Designing a nanobody against a DUF2185 domain-containing protein

This site asks a binder to deal with charged and nonpolar surface side by side. The target, a DUF2185 domain-containing protein from Comamonadaceae, presents the acidic loop residues D34, D35 and E74, with D32 on a strand and E48 in a helix. Among them lie the nonpolar strand residues A12, I14 and V53, and a loop carrying P8, N10 and L11. Carboxylates are costly to bury without a polar partner, whereas nonpolar surface gains from being covered.

Target sequence: MTWNFLQPRNLAVITTNRVVAGENEVLHVSHDEDDGGWQFLDGAAFAEADALVVGLGRMIDSDPTLAELADLPEGFVAKRRSKSDAWVRERRV

Starting nanobody (VHH): QVQLVESGGGLVQVGGSLRLSCVVSGSLFSRGVIGWYRQAPGKRREMVADITPDGDTNYAGSVKGRFTISRDNAKKTSYLQMNNVKPEDTGVYYCRLLFGRKYWGQGTQVTVSS

Predicted complex (target, then binder):
């Protein structure tokens, strides 16, 4: 797989324990302005204790459909209703 | 209850050196990813460097070879050694701890003068 992200594979990113466990799919992705970081979330409500930090490369290896978002600009979010649906991108205020 | 306090900023001449420190209160320091970010007036905040608990580092291209990030878990402190500083290094430098969420310091000003 070609690596298209500007950030390296070992960039620390936020996800959830349910995503890592394979129980939930990634349905919400943000590219944050405050630190240039990324979050890969399932869109469900979660407590801080459910959040995990993993390498960016691990997220992409586990779900290659995320690679499409390599060009998501800082300050934007991408959402989809399921893994088979297209991403919808919008600017976060 | 996590607090990050940056220090060591100030006035430094072009070509000089400066060492910034970030002291983190609480037990999360040794488990989190520590990053240094900077923001110049009228510009967005940008990553300068980060370091994982295992010691893996990343640097912005503009600072590679000039800046060094480090961590001392016993002192719960991260350092940013800034060498051969340039006018474009001027800005407010922020420390960030990444563990489950983001924790930010209040920043320390670095001003590079000729």
């Amino acid at each position: 797989m070609t690596w298209n992200f500007l950030q390296p594979r070992n960039l620390a990113v936020i996800t959830t324990n349910r995503v890592v466990a394979g129980e939930n799919e990634v349905l919400h992705v943000s590219h944050d302005e405050d630190d240039g970081g990324w979050q890969f979330l399932d869109g469900a409500a979660f407590a801080e204790a459910d959040a995990l930090v993993v390498g960016l490369g691990r997220m992409i290896d586990s779900d290659p459909t995320l690679a499409e978002l390599a060009d998501l600009p800082e300050g934007f979010v991408a959402k989809r209703r399921s893994k088979s649906d297209a991403w919808v991108r919008e600017r976060r205020v | 209850q996590v607090q990050l306090v940056e220090s060591g900023g100030g006035l430094v001449q072009v070509g000089g050196s400066l060492r910034l420190s970030c002291v983190v209160s609480g037990s999360l320091f040794s488990r989190g990813v520590i990053g240094w970010y900077r923001q110049a007036p009228g510009k967005r905040r940008e990553m300068v460097a980060d370091i994982t608990p295992d010691g893996d580092t990343n640097y912005a291209g503009s600072v590679k070879g000039r800046f060094t990030i480090s961590r001392d878990n016993a002192k719960k402190t991260s350092y940013l050694q800034m060498n051969n500083v340039k006018p474009e290094d001027t800005g407010v430098y922020y420390c960030r701890l990444l563990f489950g969420r983001k924790y930010w310091g209040q920043g320390t000003q670095v001003t590079v003068s000729s």

Residues are numbered sequentially along each chain, not by an antibody scheme. All structures and all effects on binding described here are computed predictions, not measurements.

At the start, the binder's CDR3 meets the target's acids through R96, R101, K102 and Y103, and its nonpolar strands through L98. Binder V33 in CDR1 rests on target A12, and N58 in CDR2 hydrogen-bonds to target N10. From the framework, Y37 and W104 lie against the target's aspartate loop, and R44 pairs with target E74. Each trial mutates the running best, initially this design, and is compared with it.

Trial 1. K102→G in CDR3 lowers predicted affinity. The lysine forms salt bridges with target D32, D34 and D35 and lies against D34 and D35. Glycine offers neither charge nor side chain, and the variant cannot be placed on the target with confidence, so its contacts are unknown. K102 stays.

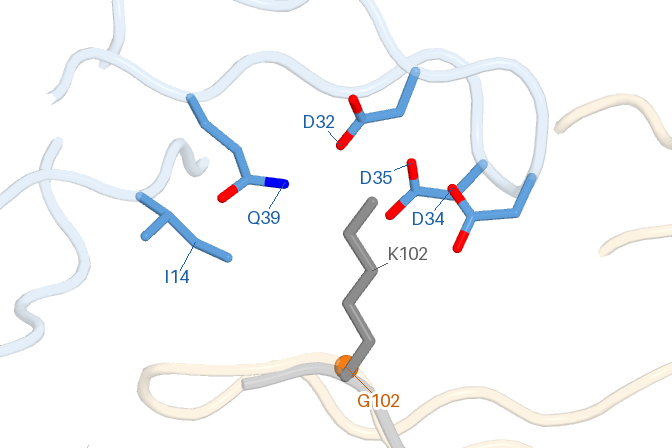
K102→G overlaid on the earlier pose near target D32, D34 and D35, with the old side chain in gray, the new residue in orange and target residues in blue. Throughout, dashed lines are the polar contacts of just the one model drawn; the text counts only contacts that most of the models share.

Trial 2. With K102→S, the binder is predicted to bind worse. Serine can hydrogen-bond, but it is short and neutral, probably a poor substitute for a lysine among clustered carboxylates. The pose is again uncertain, and the starting design remains the running best.

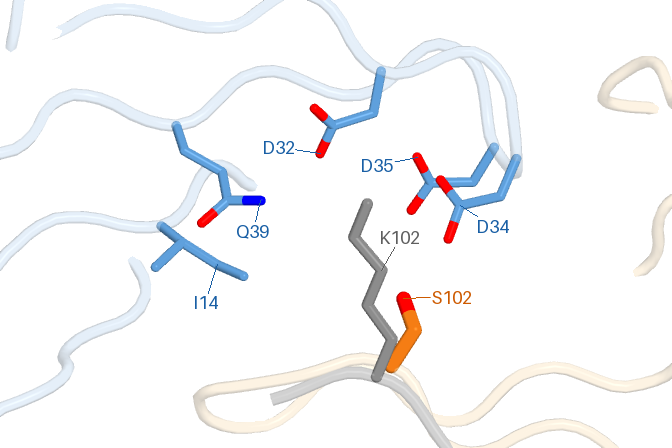
K102→S overlaid on the earlier pose beside target D32, D34 and D35.

Trial 3. F99→V in CDR3 leaves predicted affinity about the same. Phenylalanine only grazes target V53, and valine only brushes target E48 and V53, while binder K102 loses its packing on target D34. The ring seems to contribute little. The mutation is not kept.

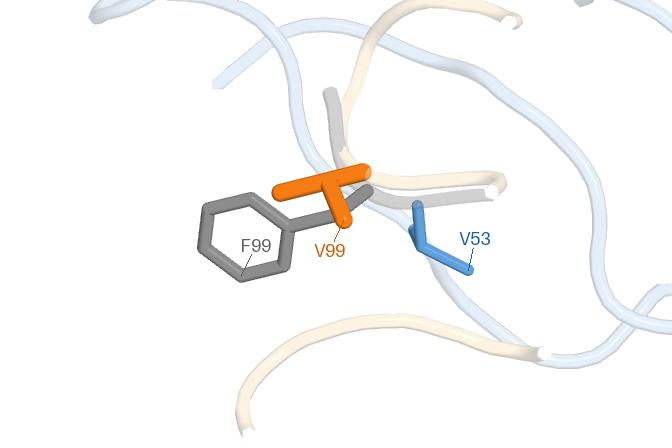
F99→V with target V53.

Trial 4. Predicted affinity rises sharply with F99→T. Like valine, threonine makes only glancing contact with target E48 and V53, so the contacts do not explain the gain. The two side chains have similar shapes, which points to the hydroxyl, a plausible partner for the nearby carboxylate. This variant becomes the running best.

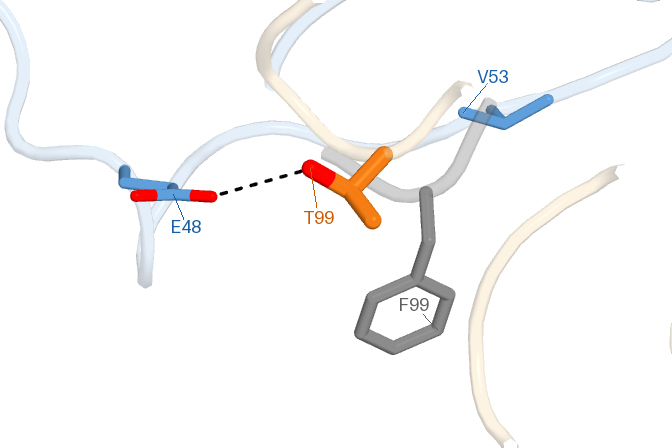
F99→T with target E48 and V53.

Trial 5. N58→L in CDR2 improves the modelled interface. Asparagine's hydrogen bond to target N10 gives way to leucine packing against target P8 and L11. Covering these nonpolar loop residues may be worth more than a polar bond for which water competes. L58 is carried forward, and in this new running best, binder T99 hydrogen-bonds to target E48.

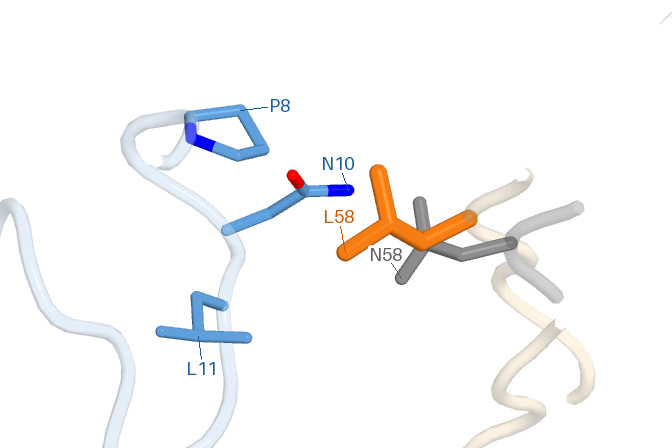
N58→L with target P8, N10 and L11.

Trial 6. G100→D in CDR3 makes predicted affinity much lower. Glycine sits in light contact with target I14, E48, A51 and V53. Aspartate presses against E48, putting like charges together, and E48 loses its hydrogen bonds from binder T99 and Y103 and its packing with R101. New contacts, a salt bridge from binder R44 to target E33 and packing of L58 on target N10, do not compensate. G100 stays.

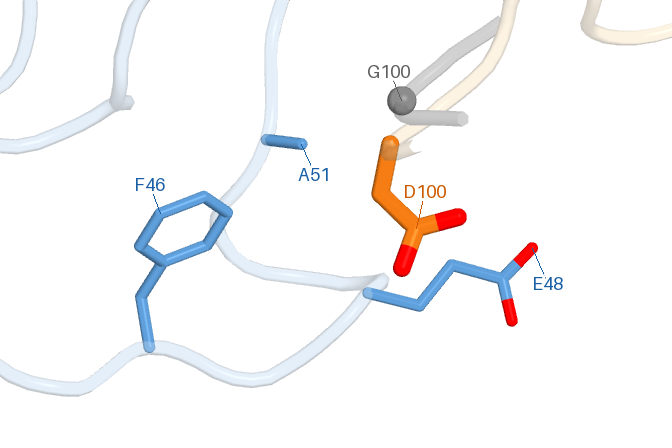
G100→D with target F46, E48 and A51.

Trial 7. The L58→Y variant is predicted to bind far worse. Leucine lies against both P8 and L11 of the target, whereas tyrosine keeps only P8. A broad, flat ring probably fits this loop less well than a branched aliphatic chain. Leucine is retained.

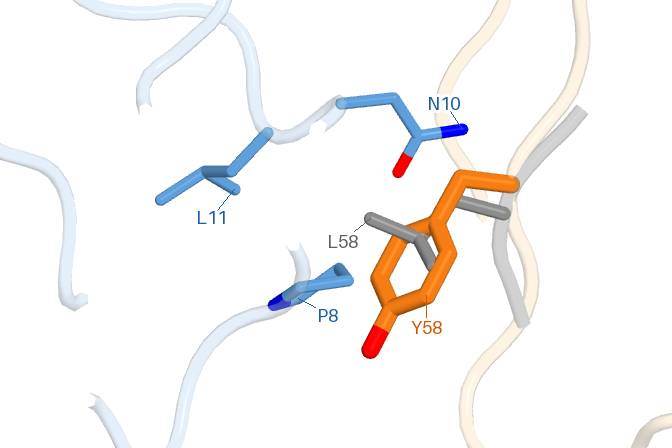
L58→Y with target P8, N10 and L11.

Trial 8. With R96→K in CDR3, predicted affinity falls. Both residues form a salt bridge with target D35, but binder W104 no longer packs on target D34, while R44 gains a salt bridge to target E33. Charge alone appears insufficient: arginine's reach and planar guanidinium group may hold the aspartate loop in a better arrangement. R96 stays.

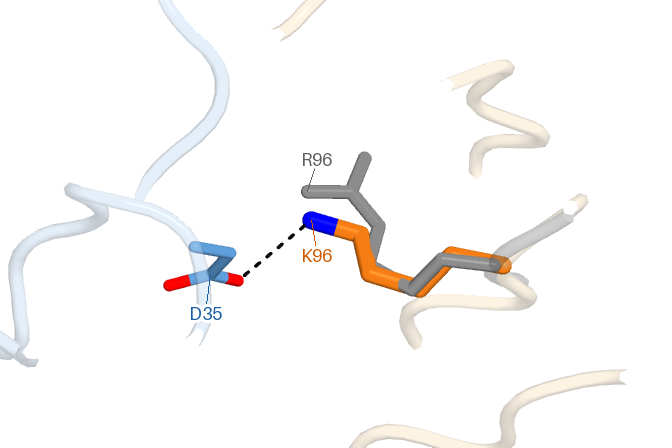
R96→K with target D35.

Trial 9. The modelled interface deteriorates severely with L98→F in CDR3. Leucine covers target A12, I14 and V53. Phenylalanine keeps I14 but trades the others for the polar Q39, suggesting that the ring cannot settle into the same space. Binder R31 gains a hydrogen bond to the backbone of target E48, and V33 now packs on target V53, without making up the loss. The mutation is dropped.

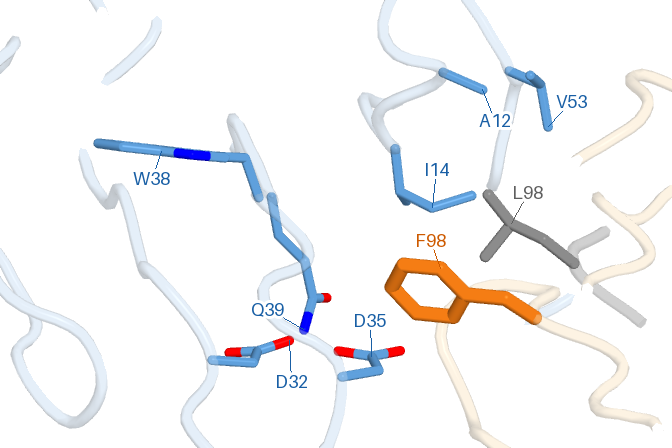
L98→F with target A12, I14, Q39 and V53.

Trial 10. T99→L sends predicted affinity far lower. The hydrogen bond to target E48 is replaced by packing on target A51. Binder L98 comes away from target A12 and V53, and R101 stops packing on E48. Binder R31 bonds to the backbone of target A51, and V33 and K102 gain packing on target V53 and D32, respectively. The larger side chain appears to shift CDR3 at its neighbors' expense. T99 stays.

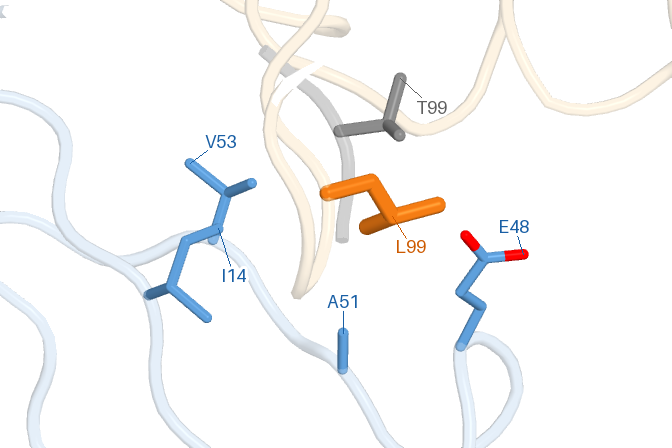
T99→L with target I14, E48, A51 and V53.

Trial 11. After G100→Y, the binder is predicted to bind worse. Where glycine makes only light contacts, tyrosine leans on target E48. As with aspartate, binder T99 and Y103 lose their hydrogen bonds to E48, R101 loses its packing there, and R44 pairs with target E33. Since a neutral residue also does this, crowding is the likely shared problem, with repulsion adding to aspartate's larger penalty. Glycine is retained.

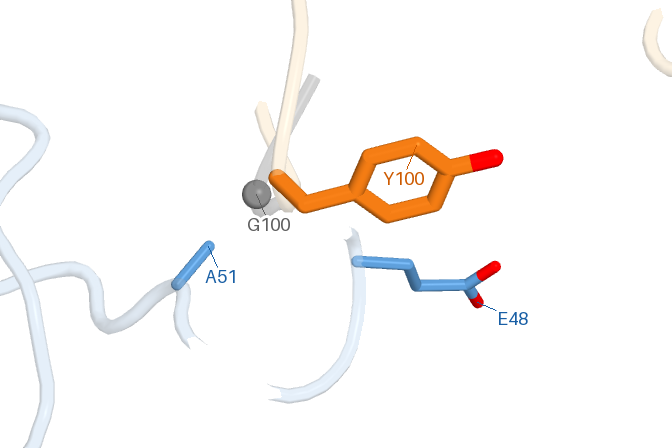
G100→Y with target E48 and A51.

Trial 12. Predicted affinity falls steeply with L58→F. The ring rests on target N10 and gives up leucine's contacts with P8 and L11. Together with the tyrosine result, this suggests that aromatic shape, rather than tyrosine's hydroxyl, is the difficulty. The running best is unchanged.

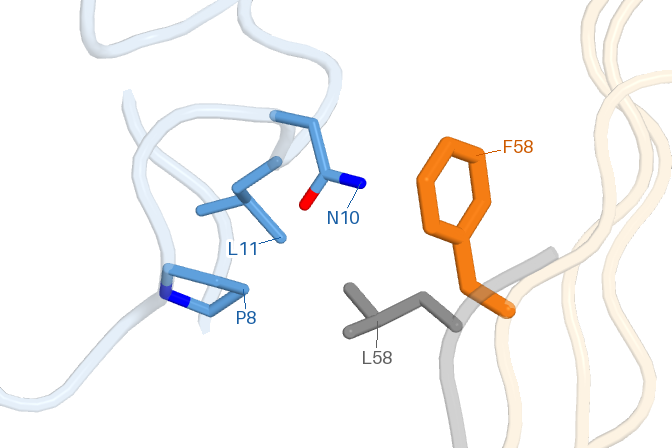
L58→F with target P8, N10 and L11.

Trial 13. D50→L in CDR2 gives lower predicted affinity. Aspartate and leucine both merely skim target L11, so the added hydrophobicity buys no real packing. The contacts leave the decline unexplained. D50 stays.

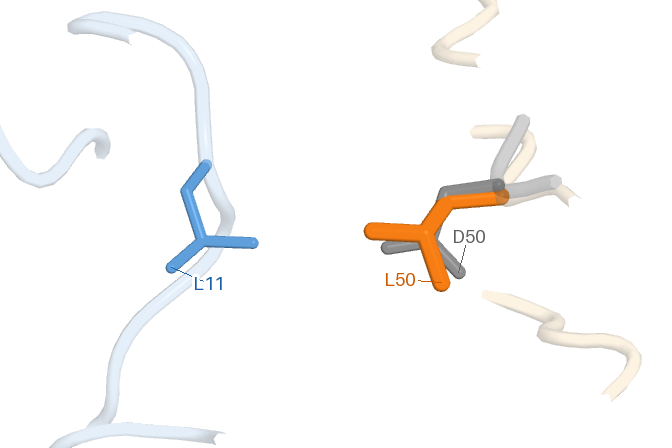
D50→L with target L11.

Trial 14. With T99→Q, the modelled interface deteriorates greatly. Glutamine could donate a hydrogen bond, yet it hardly meets target E48, and threonine's bond is lost. Polarity apparently needs to come on a short side chain here. The mutation is discarded.

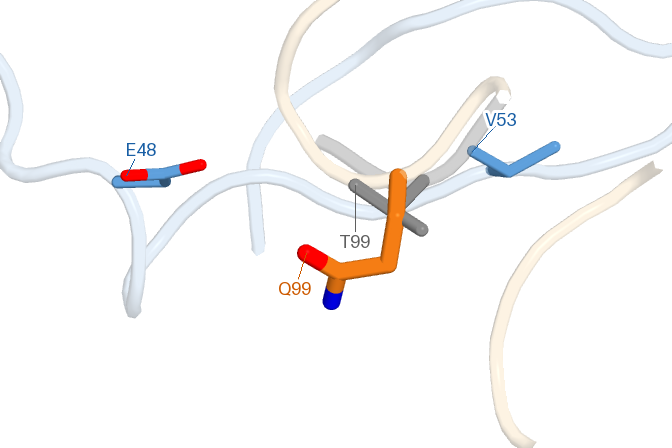
T99→Q with target E48 and V53.

Trial 15. T99→W is predicted to bind much worse. The hydrogen bond to target E48 disappears, and the large indole only grazes E48 and V53. Like the original phenylalanine, it seems to find no surface to cover. Threonine is retained.

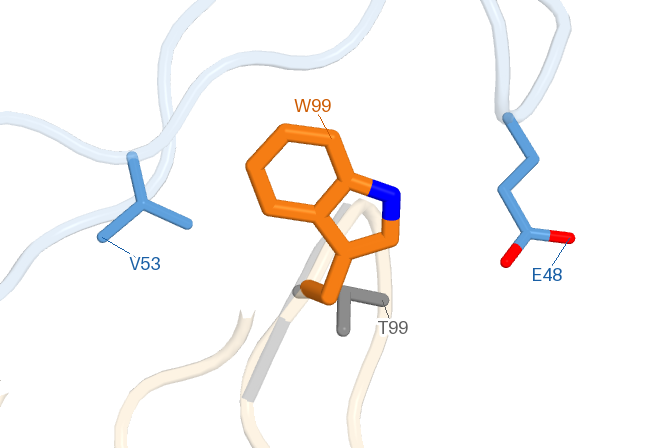
T99→W with target E48 and V53.

Trial 16. R96→L causes a large fall in predicted affinity. The salt bridge to target D35 dwindles to a faint touch. Lysine, which keeps the bridge, costs less, so positive charge is probably the first requirement here and arginine's shape the second. R96 stays.

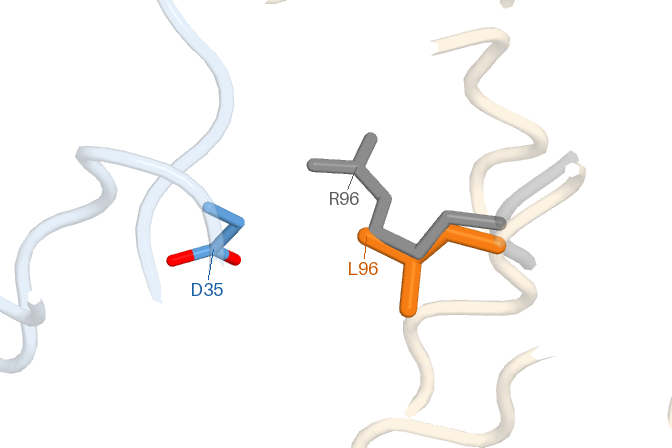
R96→L with target D35.

Trial 17. Predicted affinity is far lower with K102→L. Leucine keeps some of lysine's hydrocarbon bulk but cannot form its salt bridges to target D32, D34 and D35. As with glycine and serine, no reliable pose emerges, which suggests that the charge helps anchor the whole binder. Lysine is retained.

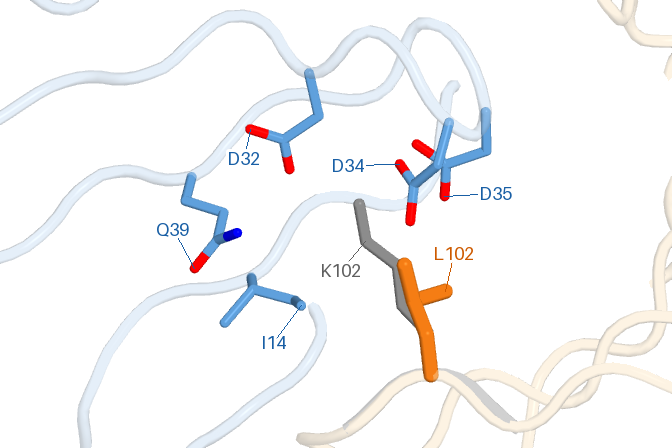
K102→L overlaid on the earlier pose beside target D32, D34 and D35.

Trial 18. The modelled interface deteriorates markedly with T99→I. Isoleucine shares threonine's branching but cannot hydrogen-bond to target E48, and only brushes E48 and A51. As with leucine here, binder L98 loses target A12 and V53, while V33 and K102 gain packing on target V53 and D32. Branching evidently does not replace a compact hydroxyl-bearing side chain. T99 stays.

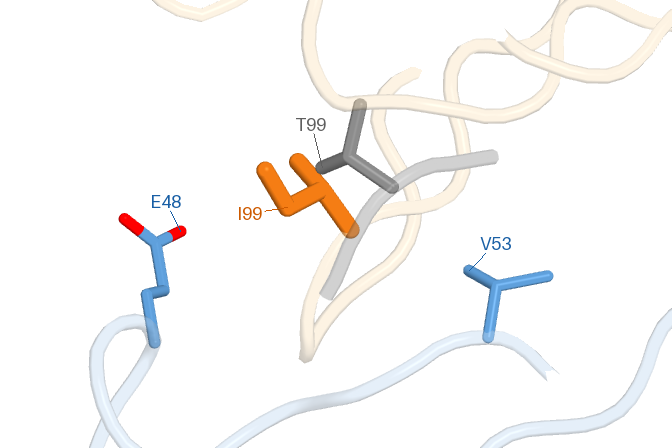
T99→I with target E48 and V53.

Trial 19. T52→W in CDR2 raises predicted affinity. Threonine has no consistent target contact, whereas tryptophan spreads over target A12, V53, V54 and G55 and hydrogen-bonds to the backbone of N10. Binder T57 adds a backbone hydrogen bond to target N10, although T99 loses its bond to target E48. The indole likely suits this spot because it combines a wide nonpolar face with a hydrogen-bond donor. The mutation is kept.

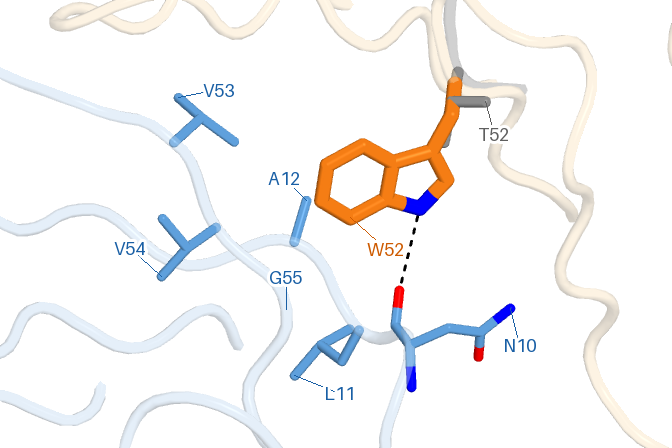
T52→W with target N10, A12, V53, V54 and G55.

The best design overall carries F99→T, N58→L and T52→W. It is predicted to bind far better than the starting nanobody, and its interface is modelled with confidence.

Final sequence: QVQLVESGGGLVQVGGSLRLSCVVSGSLFSRGVIGWYRQAPGKRREMVADIWPDGDTLYAGSVKGRFTISRDNAKKTSYLQMNNVKPEDTGVYYCRLLTGRKYWGQGTQVTVSS

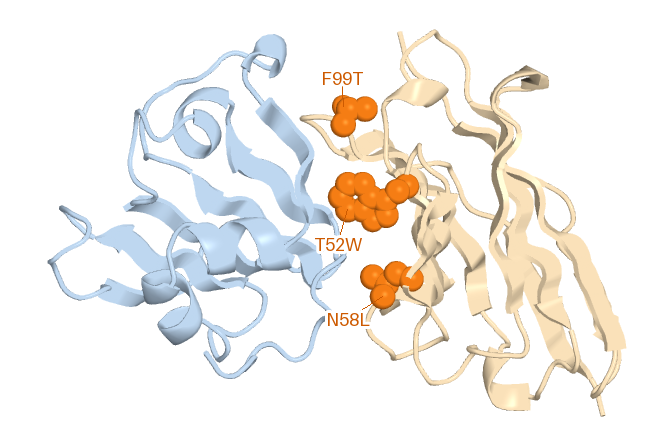
The final complex, with the target in pale blue, the binder in pale orange and the side chains that differ from the start as orange spheres.

For the target's aspartate cluster, the predictions favor positive charge: binder K102 against D32, D34 and D35, and arginine rather than lysine at 96 against D35. Neutral replacements fare poorly at both positions. Binder Y37 and W104 flank this cluster and R44 pairs with target E74, though these residues are untested.

On the nonpolar surface, the predictions favor a matched shape. Binder position 98 prefers leucine over target A12, I14 and V53, and position 58 prefers leucine against P8 and L11, with the aromatic rings tried at either best avoided. Position 52 has room for tryptophan, which covers target A12 and V53 to G55 and joins binder D56 and T57 in bonding to N10. Leucine in place of binder D50 is disfavored.

Near target E48, the predictions favor small residues: threonine at binder position 99 and glycine at 100, leaving room for R101 and Y103 to reach the glutamate. Threonine's own hydrogen bond is absent from the final model, so that bond may not be its whole advantage. Avoid long or bulky side chains at either position, and above all a negative charge at 100.